User: The target is a DUF2703 domain-containing protein from a Chloroflexota bacterium.

Target sequence: MPKIEFLYFADCPSHDRALALLRQALTEEGLNPAAVTIIEIKTEAEAEEYQFYGSPTIRVNGLDIAPLPPDISEPGLSCRGYQKADGRISPLPPLELMVQALRKANAVQ

Starting nanobody, numbered sequentially like the target: EVQLVESGGGLVQAGGSLRLSCAASGFAVEDNDMTWYRQAPGKEREWVAAIDDDGVTIYADSVKGRFTISRDNSKNTVYLQMNSLKPEDTAVYYCNVMILGPGGLFASYWGQGTQVTVSS

Predicted structure:
């Protein structure tokens, strides 16, 4: 069972759907959907402490499921975008990205 | 200027139906993730249904099979058809859009909400 962390900022509403998708991805991969460490980031100081580059952030074994764009250089309380396969930007991590990260962690384990 | 105006709420008997509308301006509903949320008194706001820029729909488990999100791009409006309503569906319903802004970050916009009350 890989270590799954879900970090979010409450003012970015996409986090509810993102958590639901993460739990769906866990279930599809035969993992426990309740085994997610959920961390609310409330302050800029906490964003710096947790190296939180926007909501939501999902880490599998400490690694972010998506690399940050080169122009994002500071942690902060922001609503993060994720690139889709067709190049459009979504406020949610795609389900495919979550599944790929979980499979990669399982292949190493 | 981004605006969202919800309408169609009201009082309905359990088992009844309502259709909510979210009239949007300042952006195209077909190009953005559109989400319905609800908030009952004393509870956290919760997501209900969403339709993304591919037209793909997703529903919270509590409403699957009873609620349908749709859109009419020519009217720039998103709908929530609510069937088989239960007293626990009583809430203020909000429309939300997240729009990509400068620096690859999203800004969130909310409507004023529309009250749905389901009596037993």

All structures and binding effects here come from calculation, not from measurement. What happens in the first trial, with F106I in the binder's CDR3?

Expert: Predicted affinity decreases. F106 lies against the target's G81, I89, S90 and P91, and forms a backbone hydrogen bond with its C79. Isoleucine keeps that bond but touches only C79, R80 and G81, so it seems too short to cover the surface the ring reaches.

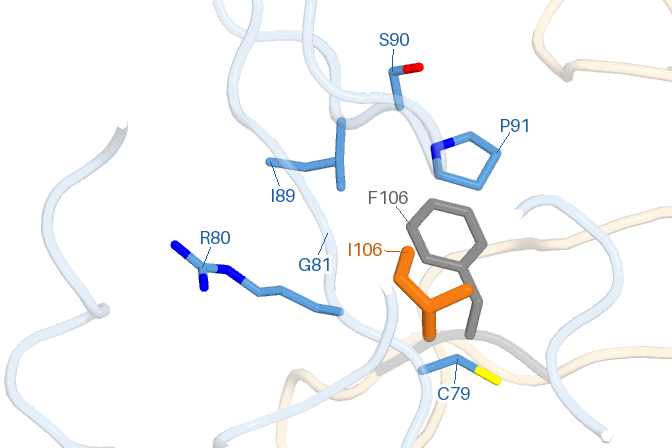
F106I is shown by target C79, G81 and I89 to P91, with the old side chain gray, the new one orange and target residues blue. These views use one predicted model apiece and draw its polar contacts as dashes; the discussion ignores those that don't recur across predictions.

User: What about D54Y in CDR2 together with F106Q?

Expert: The pair is strongly disfavored by the calculation. Binder D54 normally forms salt bridges with target K84 and R88, which tyrosine cannot do, while glutamine puts a polar group in place of the F106 ring. The variant has no reliable modelled placement, and neither swap can be singled out.

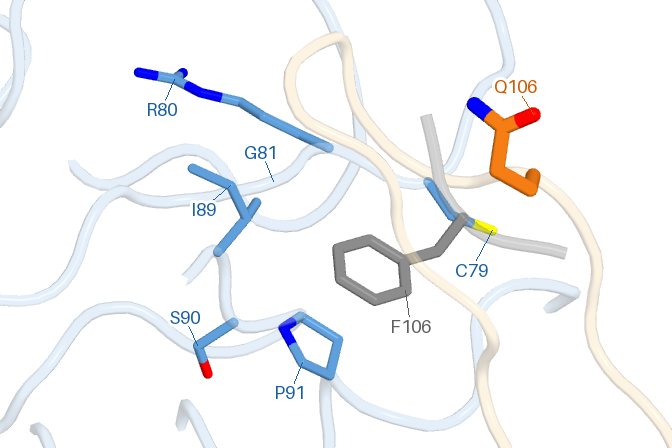
F106Q is shown near target C79 to G81 and I89 to P91, with the variant overlaid on the earlier pose.

User: How does D33V, in CDR1, fare?

Expert: It is predicted to bind more weakly. Binder D33 forms a salt bridge with R17, on a target helix, and also touches target P91. Valine preserves only the proline contact, which suggests that the negative charge is what matters.

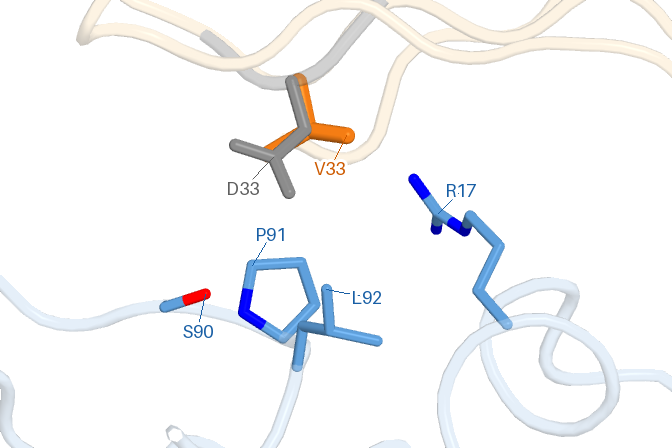
D33V is shown with target R17, S90, P91 and L92.

User: Suppose M98I and L105F are made together in CDR3.

Expert: A far weaker binder is expected. Binder M98 nestles among target P13, S14, C79 and P91, and binder L105 rests against target S78. Early branching at 98 or extra bulk at 105 might spoil the fit, but the variant's position is too uncertain to tell.

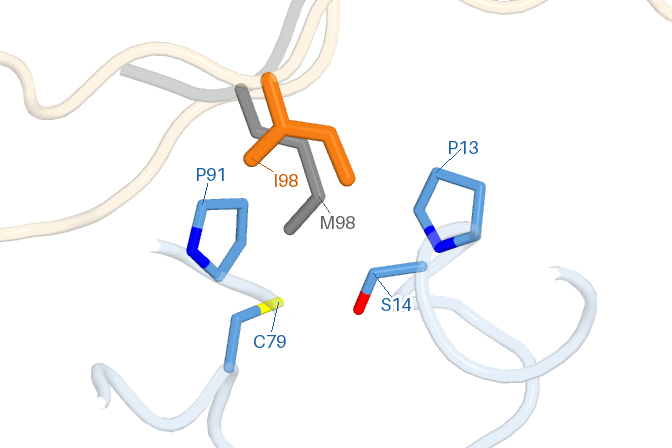
M98I is shown among target P13, S14, C79 and P91.

User: And D33R combined with I58N in CDR2?

Expert: Predicted affinity drops sharply. Arginine replaces the salt bridge to target R17 with a like charge, and asparagine gives up the hydrophobic contact between binder I58 and target L21. Both new residues merely graze the target. Binder A50 also leaves R17, and binder D54 loses its salt bridges. Charge reversal is a plausible cause, though either swap could contribute.

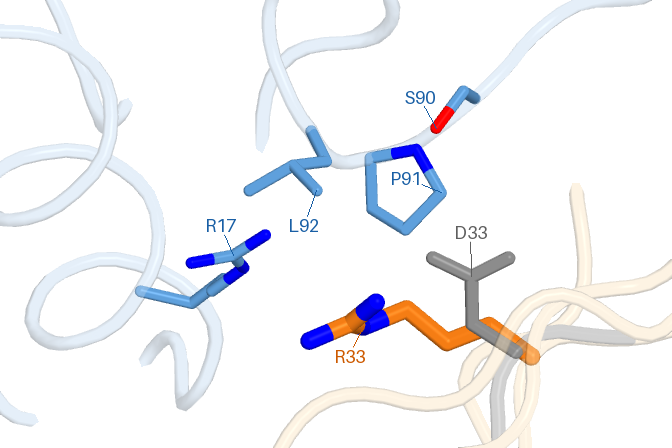
D33R is shown with target R17, S90, P91 and L92.

User: What does G104H do in CDR3?

Expert: This swap is favored by the calculation. Binder G104 only brushes target G81, whereas H104 makes a backbone hydrogen bond with it and lies against target I89. The ring adds contact surface, and replacing a flexible glycine may steady the loop for backbone pairing. G104H joins the parent sequence, on which further swaps are made.

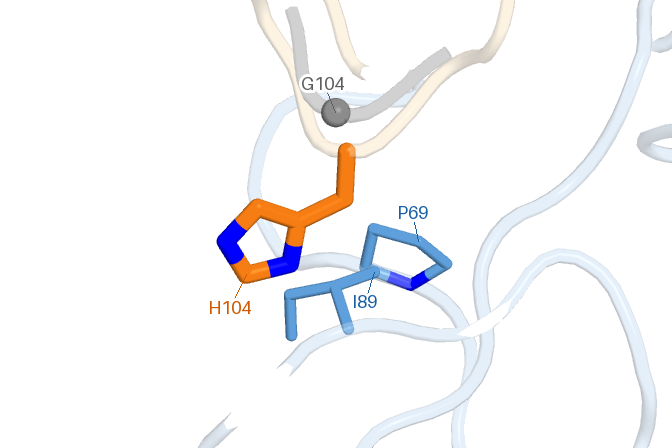
G104H is shown beside target P69 and I89.

User: The next trial pairs D54S in CDR2 with G101I in CDR3. What is the result?

Expert: Predicted affinity increases, and both swaps enter the parent sequence. Serine gives up the salt bridges to target K84 and R88, but also removes a negative charge close to target D86, perhaps relieving repulsion. Position 101 has no lasting target contact before or after, so any effect there is probably indirect. Binder L105 gains contact with target P69, while binder N96 loses target P13. The credit cannot be divided between the swaps.

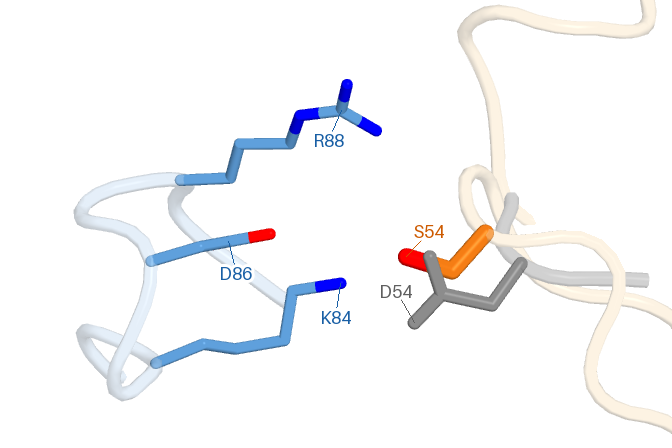
D54S is shown with target K84, D86 and R88.

User: How about L100F, also in CDR3?

Expert: It is expected to be a weaker binder than the parent sequence. Leucine and phenylalanine both touch I89, on a target strand, so the larger ring finds no new partner. Target P69 now meets binder H104 instead of L105, hinting at a small loop adjustment, but the contacts do not clearly explain the loss.

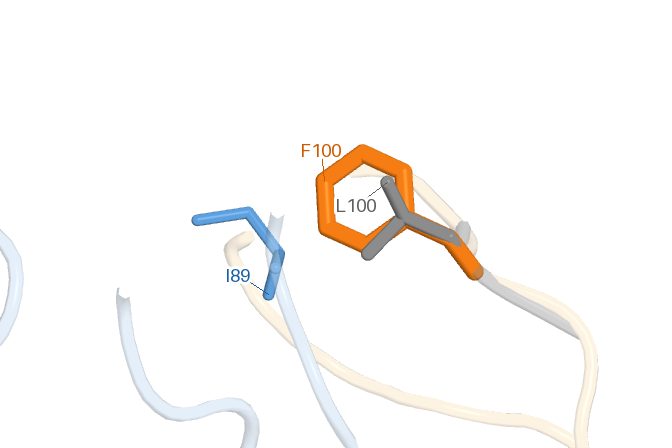
L100F is shown next to target I89.

User: What comes of D52S in CDR2 with L105P?

Expert: The calculation heavily disfavors them. Binder D52 only skims target K84, but L105 in the parent sequence lies against target P69, I72 and S78. Neither replacement stays in contact. Binder L100 also loses target I89, and H104 loses target P70 and its bond to G81, despite a new salt bridge from binder D31 to target R88. Proline may distort CDR3, although its effect is not isolated.

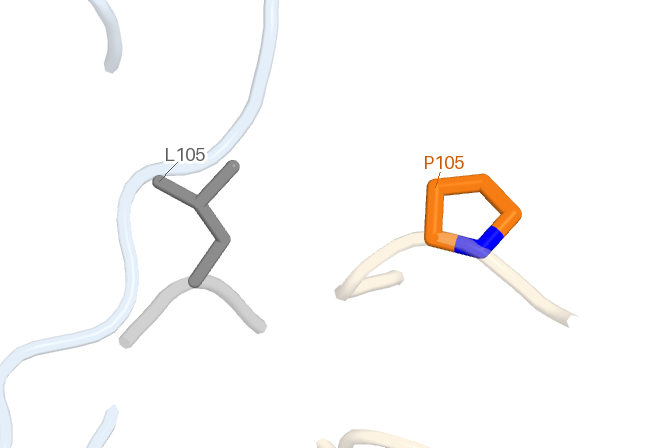
L105P is shown with the old binder overlaid on the new pose and no target residue near enough to draw.

User: What if the only swap is F106L?

Expert: Binding is predicted to weaken. Leucine retains the backbone bond to target C79 and the contacts with G81 and P91, and adds R80, but misses I89 and S90. Binder H104 loses target I89 too, and a new hydrogen bond from binder T35 to target R17 apparently does not compensate. As with isoleucine, an aliphatic chain seems a poor substitute for the flat ring.

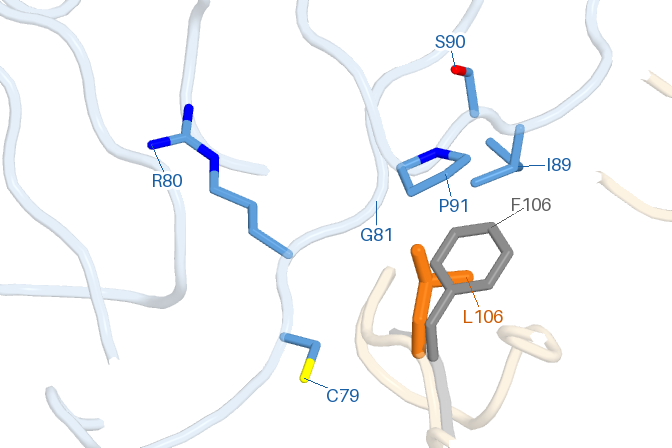
F106L is shown among target C79 to G81 and I89 to P91.

User: And L105Y together with F106W?

Expert: That variant is predicted to bind much more weakly. Both swaps enlarge side chains that already sit against the target, L105 by its P69, I72 and S78, and F106 by its G81 and I89 to P91. Crowding is conceivable, but no dependable arrangement of the complex emerges to show it.

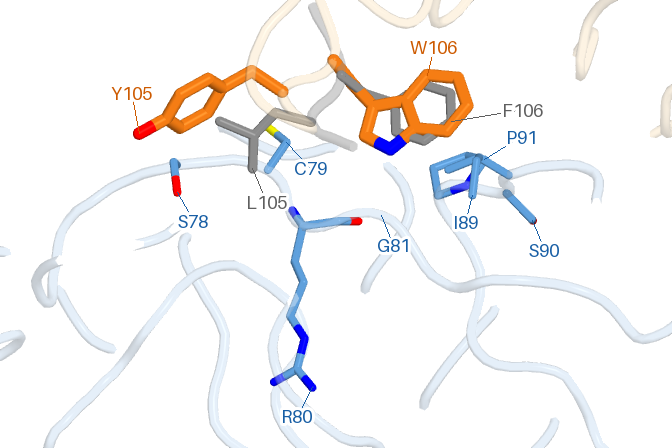
F106W and L105Y are shown with target S78 to G81 and I89 to P91.

User: Back in CDR1, what is the effect of D33L?

Expert: There is a large decrease in predicted affinity. Leucine touches target P91 and adds L92, but the salt bridge to target R17 is gone. Extra hydrophobic contact seems unable to replace the charge pairing.

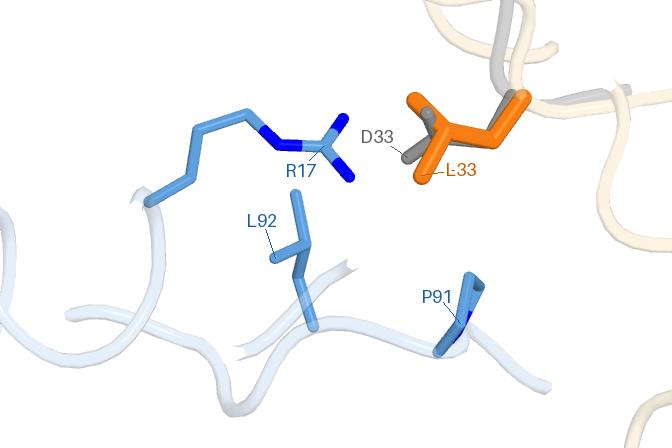
D33L is shown with target R17, P91 and L92.

User: How does T35Y in CDR1 do alongside L105P?

Expert: The combination is expected to be a much weaker binder. Binder T35 sits just within reach of target R17, where tyrosine may be too bulky, and proline removes the leucine that meets the target's P69, I72 and S78. With no trustworthy model of the complex, the cause remains open.

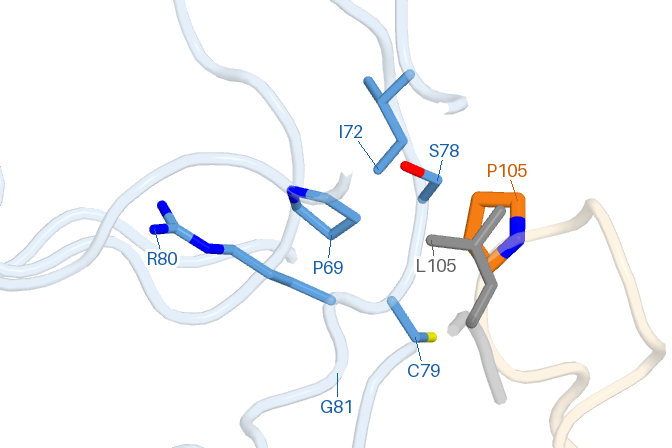
L105P is shown near target P69, I72 and S78 to G81.

User: What about S54D with L105G?

Expert: They are disfavored by the calculation. Aspartate restores the salt bridges to target K84 and R88, along with the like charge near D86. Glycine loses the leucine's contacts and only grazes target C79, while binder H104 loses target P70, I89 and the bond to G81. L105 may therefore help hold its neighbor in place, though the swap at 54 could share the blame.

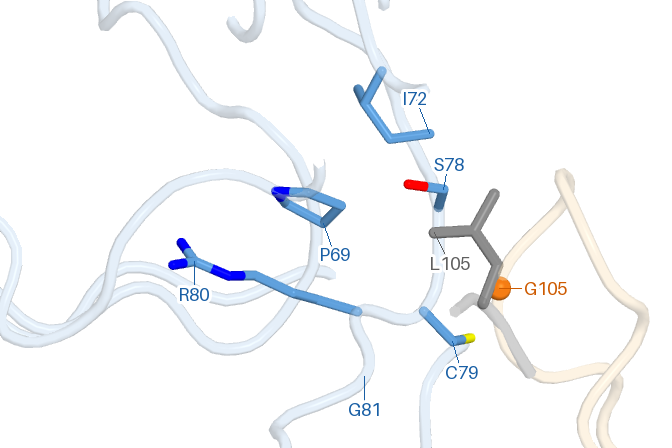
L105G is shown near target P69, I72 and S78 to G81.

User: Where does I58M lead?

Expert: It is predicted to bind more tightly and becomes part of the parent sequence. At this stage binder I58 touches target R17, while methionine reaches both R17 and L21. Its longer, flexible chain probably lies better across this helix, meeting the leucine and the nonpolar stem of the arginine.

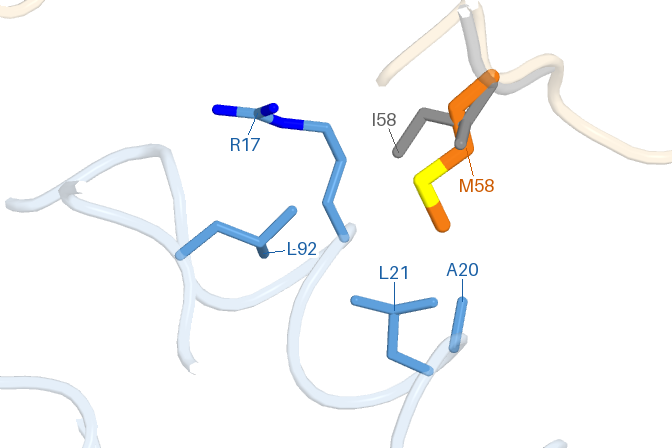
I58M is shown with target R17, A20, L21 and L92.

User: What happens with D33W?

Expert: Predicted affinity falls steeply. Tryptophan touches target R80, G81, I89, S90 and P91, but the R17 salt bridge is lost and the binder shifts. In its framework, Y37 moves from target P13 to D11, and W47 leaves target R17. Every replacement tried for D33 loses that bridge and is disfavored, suggesting that it anchors the interface.

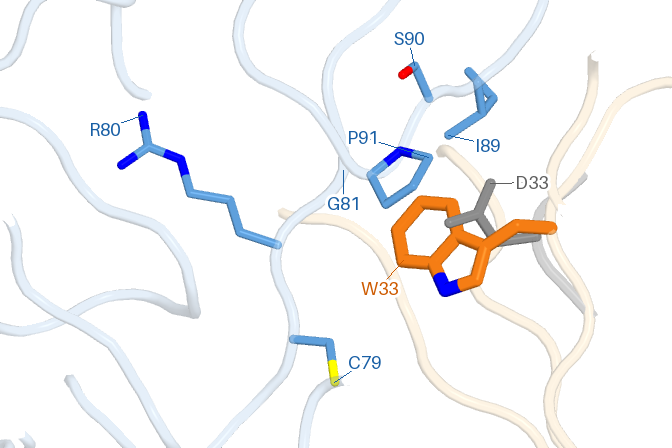
D33W is shown by target C79 to G81 and I89 to P91, with the old binder overlaid on the new pose.

User: And H104Y?

Expert: Predicted affinity is essentially unchanged, so the parent sequence keeps histidine. Tyrosine preserves the backbone bond to target G81 and the contacts with P70 and I89, and adds P69 without evident benefit. Either ring appears to suit this position.

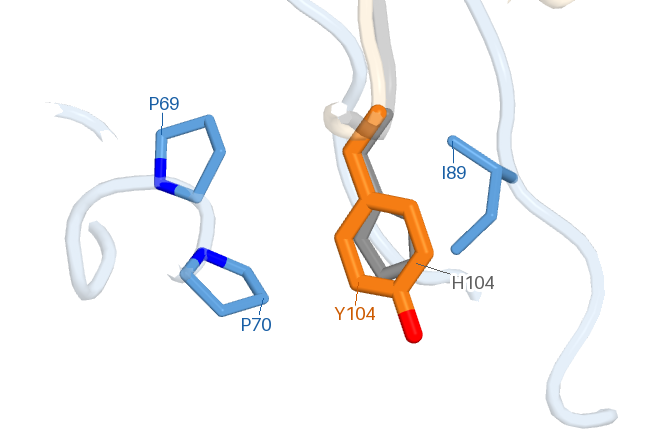
H104Y is shown with target P69, P70 and I89.

User: Which design comes out best overall?

Expert: The one carrying D54S, I58M, G101I and G104H. It is predicted to bind far more tightly than the starting nanobody, with a confidently modelled interface.

Final sequence: EVQLVESGGGLVQAGGSLRLSCAASGFAVEDNDMTWYRQAPGKEREWVAAIDDSGVTMYADSVKGRFTISRDNSKNTVYLQMNSLKPEDTAVYYCNVMILIPGHLFASYWGQGTQVTVSS

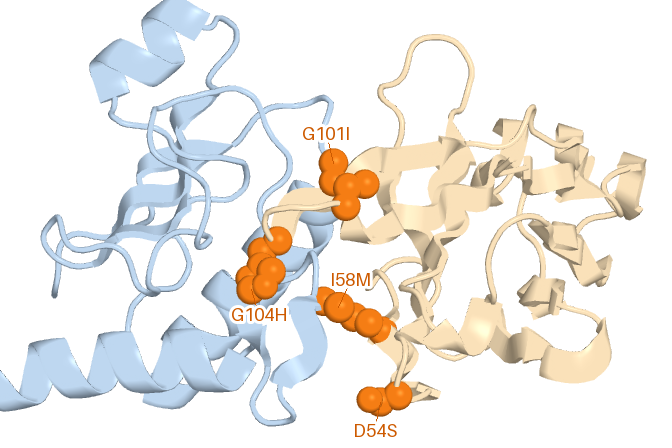
The final complex is shown with the target pale blue, the binder pale orange and the side chains that differ from the start as orange spheres.

User: What does this target want from a binder?

Expert: The predictions favor a negative charge at binder position 33 facing target R17, and methionine at 58 spanning R17 and L21. In CDR3, they favor phenylalanine at 106 against target G81 and I89 to P91, histidine or tyrosine at 104, and leucine over phenylalanine at 100. The backbones of 104 and 106 pair with target G81 and C79.

Binder M98 and L105 provide hydrophobic contact, and S54 hydrogen-bonds to target R88 in the final model, but these positions, like 101, were changed only in pairs. Binder D53, bridging target K84 and R88, and framework Y37, W47 and W110, against the target's P13 to R17 stretch, also carry the modelled interface but were never varied.

The calculations argue against hydrophobic residues at 33 and aliphatic ones at 106. On the less certain evidence of paired swaps, they also discourage arginine at 33, glutamine or tryptophan at 106, and proline, glycine or aromatic rings at 105.